The target is an Lrp/AsnC family transcriptional regulator from Brevibacterium.

Target sequence: MADVALDAIDRQLLRLLDADARASGRTLARRLRVAESTVALRIRRLVSTGVIAKFGITVDKDRIGLPLEAMVSCQIGHLDRTAIAALRRDAPTWPGVLSVFHMAGSDDFIIHVVATDADALRDFVVDNLASHPAITRTQTNLVFENLPGTGWATALDAD

Starting minibinder sequence: SERAEREEAWGELFVELVRLVQKLRAIDPNPAVARLHRNLSYGDDSVEELRRAIREIEAALEARQ

Predicted structure:
Amino acid sequence: MADVALDAIDRQLLRLLDADARASGRTLARRLRVAESTVALRIRRLVSTGVIAKFGITVDKDRIGLPLEAMVSCQIGHLDRTAIAALRRDAPTWPGVLSVFHMAGSDDFIIHVVATDADALRDFVVDNLASHPAITRTQTNLVFENLPGTGWATALDAD
Amino acid sequence: SERAEREEAWGELFVELVRLVQKLRAIDPNPAVARLHRNLSYGDDSVEELRRAIREIEAALEARQ
């Protein structure tokens, strides 16, 4: 559909921004051996085309009072399309939700969530999922460690 | 109702189990605890399952004293 082709400069720019999104246009231009105006234009294009979806931060959740992390799986009865649509729409907006995965297999959704403590996690599961009439089963697995991977760039380098 | 009472009991046991797991993890530097499959499931038999899981974690904590 869109004819966005990534060239070598685009790929290296993405790698540099992934390593340090606060790198100045001057620093990026120097490393890429292009003009600063070229960096600005390429970043604008990568954002406008959706290749760069978001600039954000990664935080140490323990240090901000969110030490409890869980994967909450749920099953929805008998292909209830209305319940599926509502969960897809609403669950990403629930406080503490990091991601929602719509799954192939026996579970319909897995919700990746953080909470302040056990009471908050219980309330999350009960209030949003277990009390919902369309949900036939939930399963909560505590996450003991969330270890960062090497990222998407290394998959591209393998070719 | 009986369903409402089971939900309340489940919620209390959920909190107790999570706190015990956090406590065990804090004193076990080798993550053998991470291999304990304690699914915090909600369903018809969940209260009994949570009680059994709580006893297992309590025993593991006692063994490490």

All structures and binding outcomes described here are computed predictions, with no measurement behind them.

The first step makes the changes V21I and R25V in the binder's first helix. Val21 rests against target Leu142 and Phe144, while Arg25 lies on Phe144 and hydrogen-bonds to its backbone. Computed binding is essentially unchanged, so the starting design remains the baseline, which is replaced only when outranked. Both new residues keep the nonpolar contacts, suggesting that the lost hydrogen bond is dispensable or that Ile21 compensates for it.

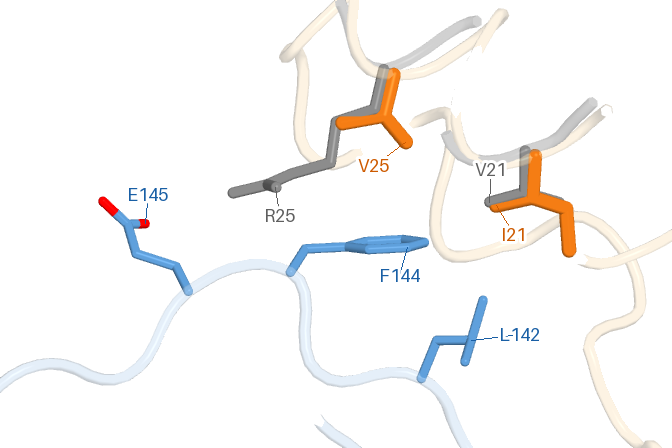
V21I and R25V, with old side chains in gray, new ones in orange, and target Leu142, Phe144 and Glu145 in blue. Throughout, dashed lines are the polar contacts of just the one model drawn; the description keeps to bonds found in a majority of the models.

The second step pairs V15L with L40R. Binder Val15 touches target Ala118, Asp119 and Arg122, and Leu40, on the binder's strand, lies against target Thr140 and pairs with its backbone. The variant ranks far lower and cannot be placed reliably on the target. Crowding at position 15 or a partly buried charge at 40 may be responsible.

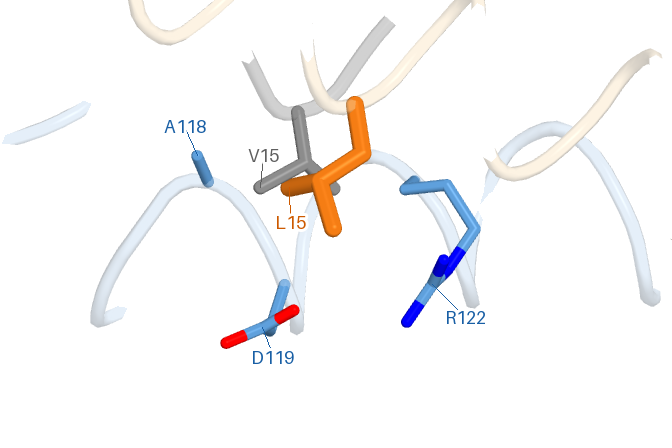
V15L beside target Ala118, Asp119 and Arg122.

Next, F14D replaces the binder ring that meets target Leu121, Arg122 and Thr140, and R25L replaces the arginine on target Phe144. Computed binding drops sharply, leaving no dependable model of the complex. Since position 25 tolerates valine in the first step, the likelier cause is the carboxylate introduced into a largely nonpolar site.

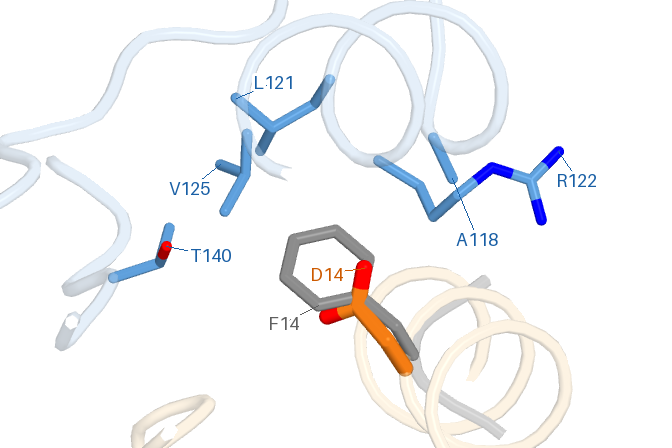
F14D with target Ala118, Leu121, Arg122, Val125 and Thr140.

The fourth step combines V18F, L40S and Y42V. Binder Val18 sits among target Leu68, Ala118 and Leu142; Leu40 pairs with target Thr140, and Tyr42 pairs with target Thr138 while touching Ala130. The set is predicted to weaken binding greatly, and its binding mode is uncertain. Phenylalanine may overfill the valine's space while the smaller strand residues cover less of the target.

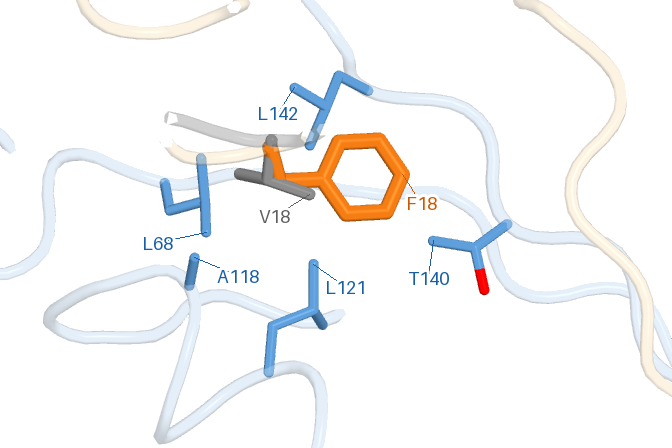
V18F among target Leu68, Ala118, Leu121, Thr140 and Leu142.

The fifth step introduces E7R, A34L, L40I and A53Q. In the binder, Glu7 grazes target Ala130 and Ser131, Ala34 touches target Phe144, Leu40 lies on target Thr140, and Ala53 has no lasting contact. Computed binding goes up, and all four changes enter the baseline. Arg7 now lies along target Val126, Ala130 and Ser131, plausibly extending the interface with its long side chain. Leu34 offers Phe144 a larger nonpolar partner, Ile40 keeps the backbone bond but not the side-chain contact, and Gln53 stays uninvolved. No single change can be given the credit.

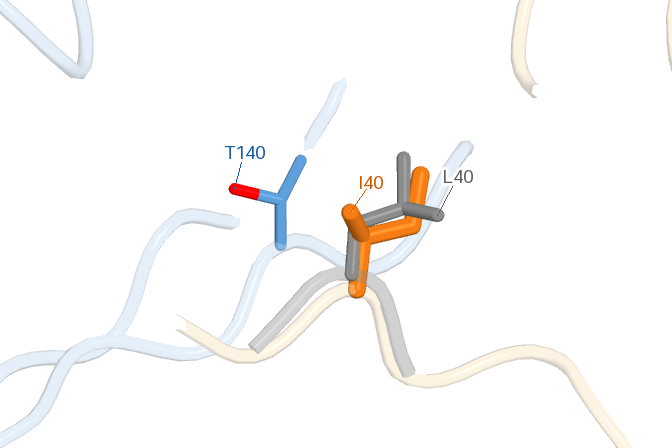
L40I next to target Thr140.

E12D, F14L, R25K and S41D follow. Binder Glu12 brushes target Arg122, Phe14 nestles against target Leu121, Arg122, Val125 and Thr140, Arg25 bonds to target Phe144, and Ser41 skims target Arg137 to Gln139. The design ranks far below the baseline, although Asp12 and Asp41 form salt bridges with target Arg122 and Arg137, respectively. Leu14 reaches only Arg122, and Lys25 loses the hydrogen bond. The new charge pairs apparently cannot repay the lost packing.

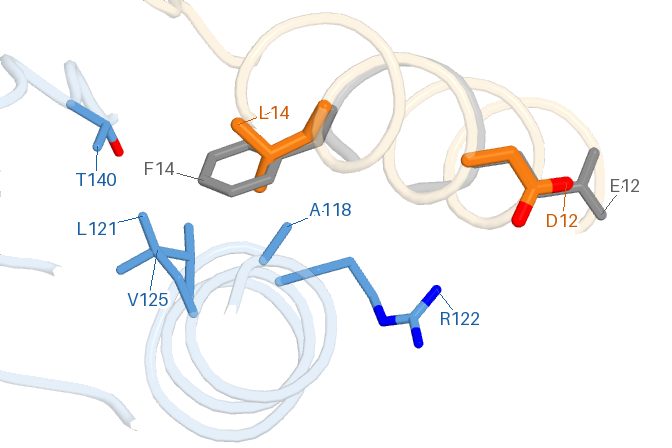
F14L and E12D with target Ala118, Leu121, Arg122, Val125 and Thr140.

The seventh step makes L36P, R38A and N39H. Binder Leu36 has no stable target contact, Arg38 and Asn39 both hydrogen-bond to target Asn141, and Asn39 also touches target Gln139. The combination is predicted to strengthen binding and becomes the baseline. Ala38 forms a backbone-to-backbone hydrogen bond with target Leu142 and tucks against it and Phe144, whereas His39 makes only light contact and Pro36 none that persists. The gain may come from extending the strand pairing into the preceding loop.

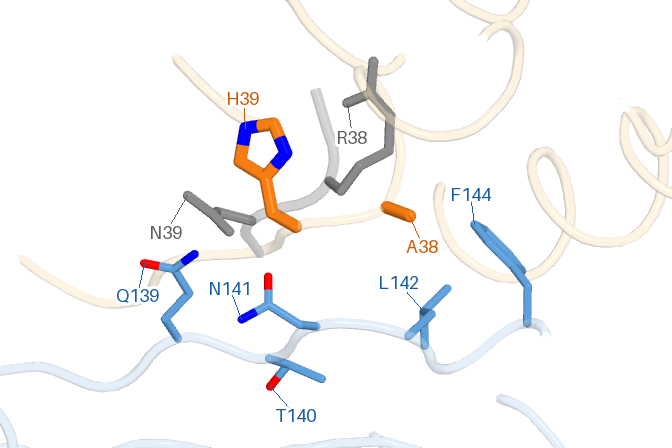
N39H and R38A along target Gln139, Thr140, Asn141, Leu142 and Phe144.

In the eighth step, L34V alters the binder leucine on target Phe144, and I40S the isoleucine paired with target Thr140. Computed binding goes down. Val34 no longer reaches Phe144, which binder Pro31 now touches, and Ser40 only grazes target Thr138. The backbone bonds from binder positions 38 and 40 both disappear, suggesting that a bulky nonpolar side chain at 40 helps hold the strand in place.

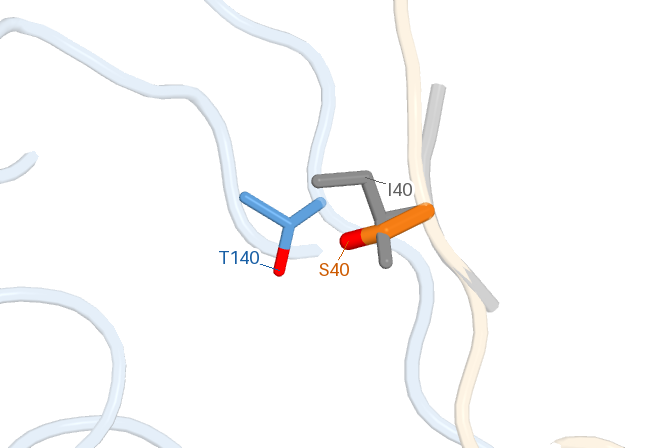
I40S next to target Thr140.

The ninth step brings together W10V, G11W, V21L and L34F. Binder Trp10 covers target Val125 and Val126, Gly11 lies near target Arg122, and Val21 and Leu34 share target Phe144. This variant ranks much lower. Leu21 and Phe34 keep their partners, and Trp11 reaches target Arg122, Val125, Val126 and Ala130, but binder Val10 is disengaged and Arg7 loses its packing. A tryptophan moved along by one position seems a poor substitute, perhaps because it displaces Arg7.

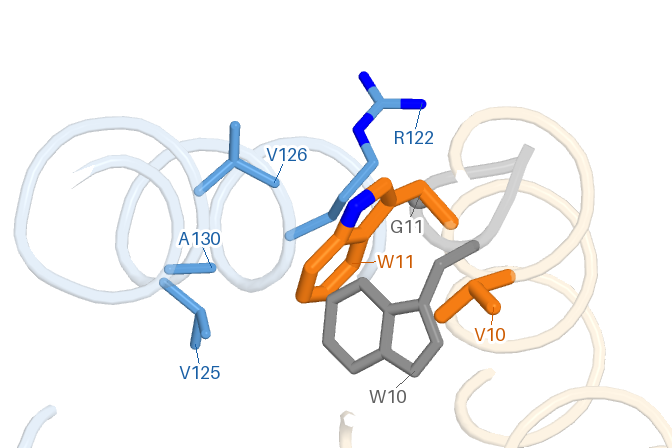
G11W and W10V facing target Arg122, Val125, Val126 and Ala130.

F14I and Y42H then change two binder aromatics: Phe14, which spans target Leu121, Arg122, Val125 and Thr140, and Tyr42, which meets target Ala130 and Thr138. Computed binding falls steeply. His42 preserves the tyrosine's contacts, but Ile14 merely brushes Arg122. This points to position 14, where a nonpolar side chain seems insufficient without the reach of the ring.

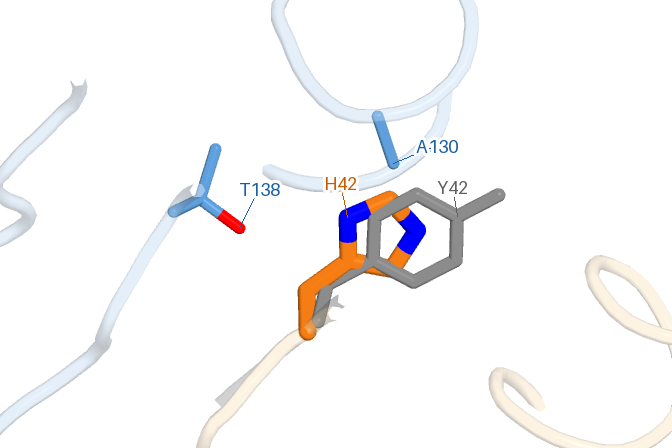
Y42H beside target Ala130 and Thr138.

The eleventh step applies F14M at that same site, L34Q against target Phe144, and I40G opposite target Thr140. Together they are predicted to weaken binding severely. No trustworthy arrangement emerges, so contacts cannot explain the loss, although each change removes nonpolar bulk and glycine generally destabilizes strands.

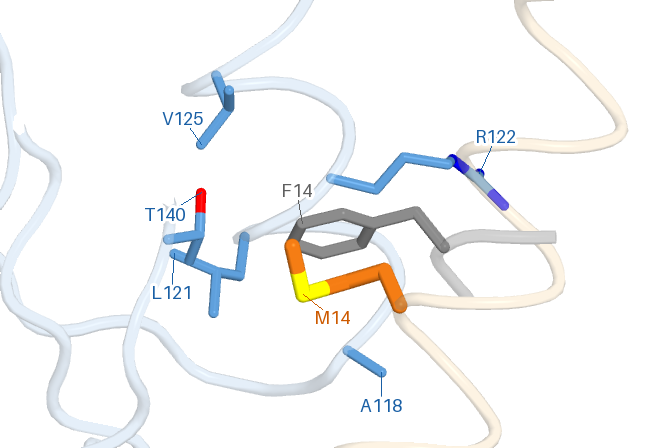
F14M with target Ala118, Leu121, Arg122, Val125 and Thr140.

The twelfth step tries V18I, I40T and Y42R. Binder Val18 touches target Leu68 and Ala118, while Ile40 and Tyr42 pair with target Thr140 and Thr138. The result ranks far lower, and the binder shifts. Ile18 adds a contact with target Leu142, but Thr40 now pairs with Thr138, Arg42 moves to target Pro133 and Thr136, and binder Ala38 loses its backbone bond. The strand appears to have slipped out of register, at a cost its new hydrogen bonds do not offset.

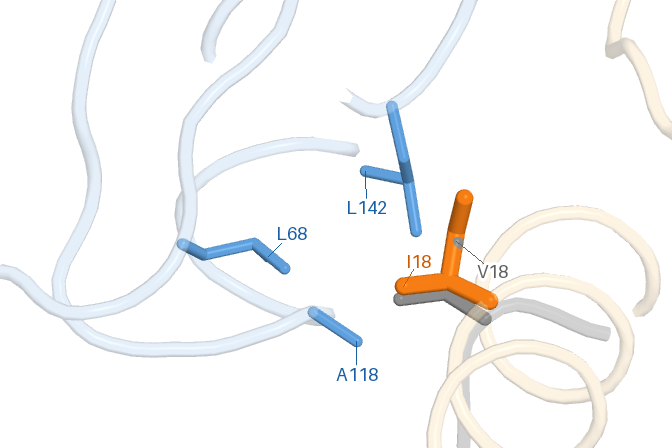
V18I among target Leu68, Ala118 and Leu142.

Next come G11Y, V15W, V18M and I40N. Binder Gly11 and Val15 face target Arg122, Val15 and Val18 share target Ala118, and Ile40 pairs with target Thr140. Computed binding goes down by a wide margin, with no reliable placement. The enlarged side chains may hold the helix away from the target, and asparagine may support the strand poorly.

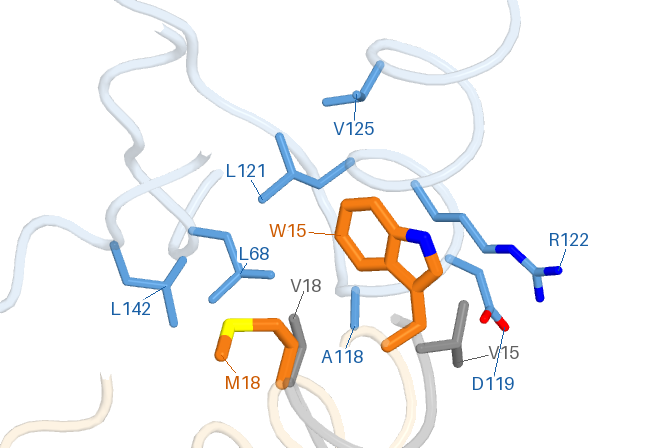
V15W and V18M with target Leu68, Ala118, Asp119, Leu121, Arg122, Val125 and Leu142.

The fourteenth step makes R7K, F14L, R19M and R25P along the first helix. Binder Arg7 lies by target Val126 and Ala130, Phe14 fills the site around target Leu121, Arg19 forms a salt bridge with target Asp119, and Arg25 bonds to target Phe144. The variant ranks far lower, and its position on the target is unresolved. Plausible causes include the missing ring, the neutralized charge and a proline within the helix.

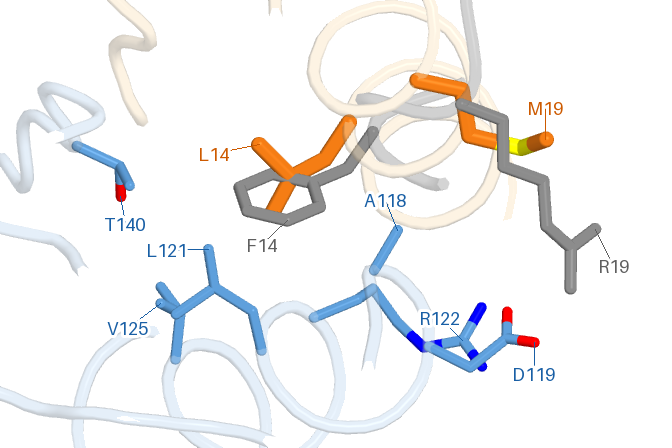
F14L and R19M with target Ala118, Asp119, Leu121, Arg122, Val125 and Thr140.

The fifteenth step introduces H37F and E49Q in the binder's second and third helices, where neither original residue holds a target contact. The design ranks higher and is adopted as the baseline. Neither new residue engages the target consistently, so contacts do not explain the gain; an effect on the binder's own fold is possible.

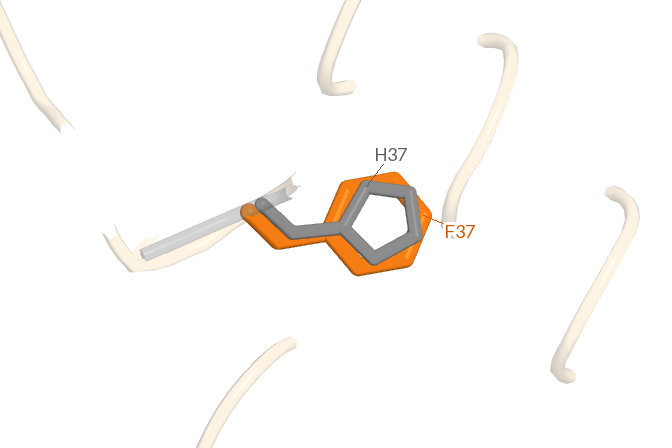
H37F, with no target residue near enough to be drawn.

W10V, A38Y and S41N make up the sixteenth step. Binder Trp10 rests on target Val125 and Val126, Ala38 meets target Leu142 and Phe144, and Ser41 skims the target's strand. The changes are predicted to weaken binding greatly. Tyr38 keeps the backbone bond and spreads over target Leu142, Val143 and Phe144, while Asn41 remains peripheral. As in the ninth step, Val10 is disengaged and binder Arg7 loses its packing, suggesting that Trp10 anchors this end of the helix.

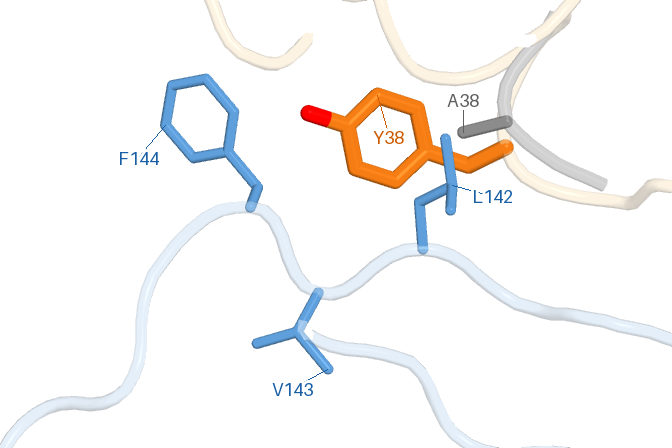
A38Y beside target Leu142, Val143 and Phe144.

The seventeenth step combines E12T, V15D, A38R and I40E. Binder Glu12 lies near target Arg122, Val15 touches target Ala118, Asp119 and Arg122, and Ala38 and Ile40 pair with target Leu142 and Thr140. Computed binding drops heavily, and no credible complex is obtained. Asp15 may be repelled by Asp119, and Glu40 places a charge where nonpolar residues have fared best.

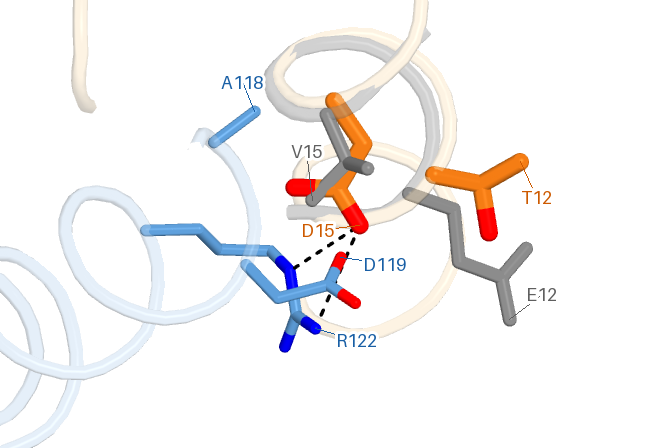
V15D and E12T facing target Ala118, Asp119 and Arg122.

The best design is therefore the baseline from the fifteenth step, which carries E7R, A34L, L36P, H37F, R38A, N39H, L40I, E49Q and A53Q. It ranks far higher than the start, and its interface is predicted with confidence.

Final sequence: SERAERREAWGELFVELVRLVQKLRAIDPNPAVLRPFAHISYGDDSVEQLRRQIREIEAALEARQ

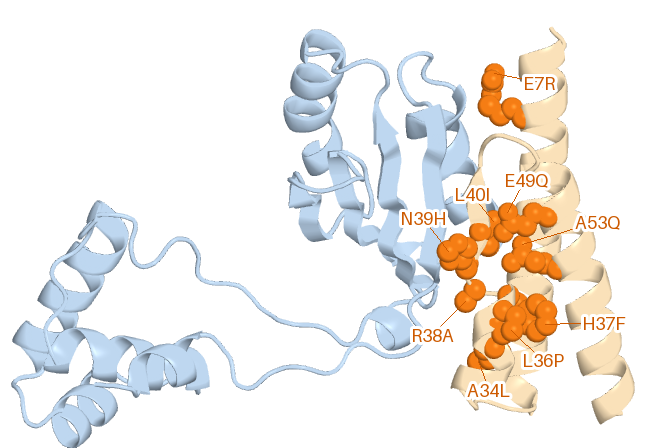
The final complex, with the target in pale blue, the binder in pale orange, and side chains that differ from the start as orange spheres.

The predictions favor a binder that lays a helix across this target's nonpolar surface and pairs a short strand with its backbone. On the helix, they favor large aromatics at Trp10, over target Val125 and Val126, and at Phe14, against target Leu121, Arg122 and Thr140. Compact valines suit binder positions 15 and 18 around target Ala118. Flanking these, binder Arg7 reaches target Val126, Ala130 and Ser131, and Arg19 complements target Asp119. Target Phe144 is enclosed by binder Val21, Arg25, Leu34 and Ala38, with some latitude at positions 21 and 25.

Along the strand and its preceding loop, the favored register joins the backbones of binder Ala38, Ile40 and Tyr42 to target Leu142, Thr140 and Thr138, while binder His39 hydrogen-bonds to target Gln139 in the final model. This arrangement goes with a small residue at 38, a bulky aliphatic one at 40 and a ring at 42.

Because changes always come in groups, these preferences remain inferences. With that limit, the predictions argue against removing the aromatics at binder positions 10 and 14, enlarging 15 or 18, placing an acid at 15, or putting glycine or a polar or charged residue at 40. They favor keeping the nonpolar packing and strand register over trading either for salt bridges or hydrogen bonds at the rim.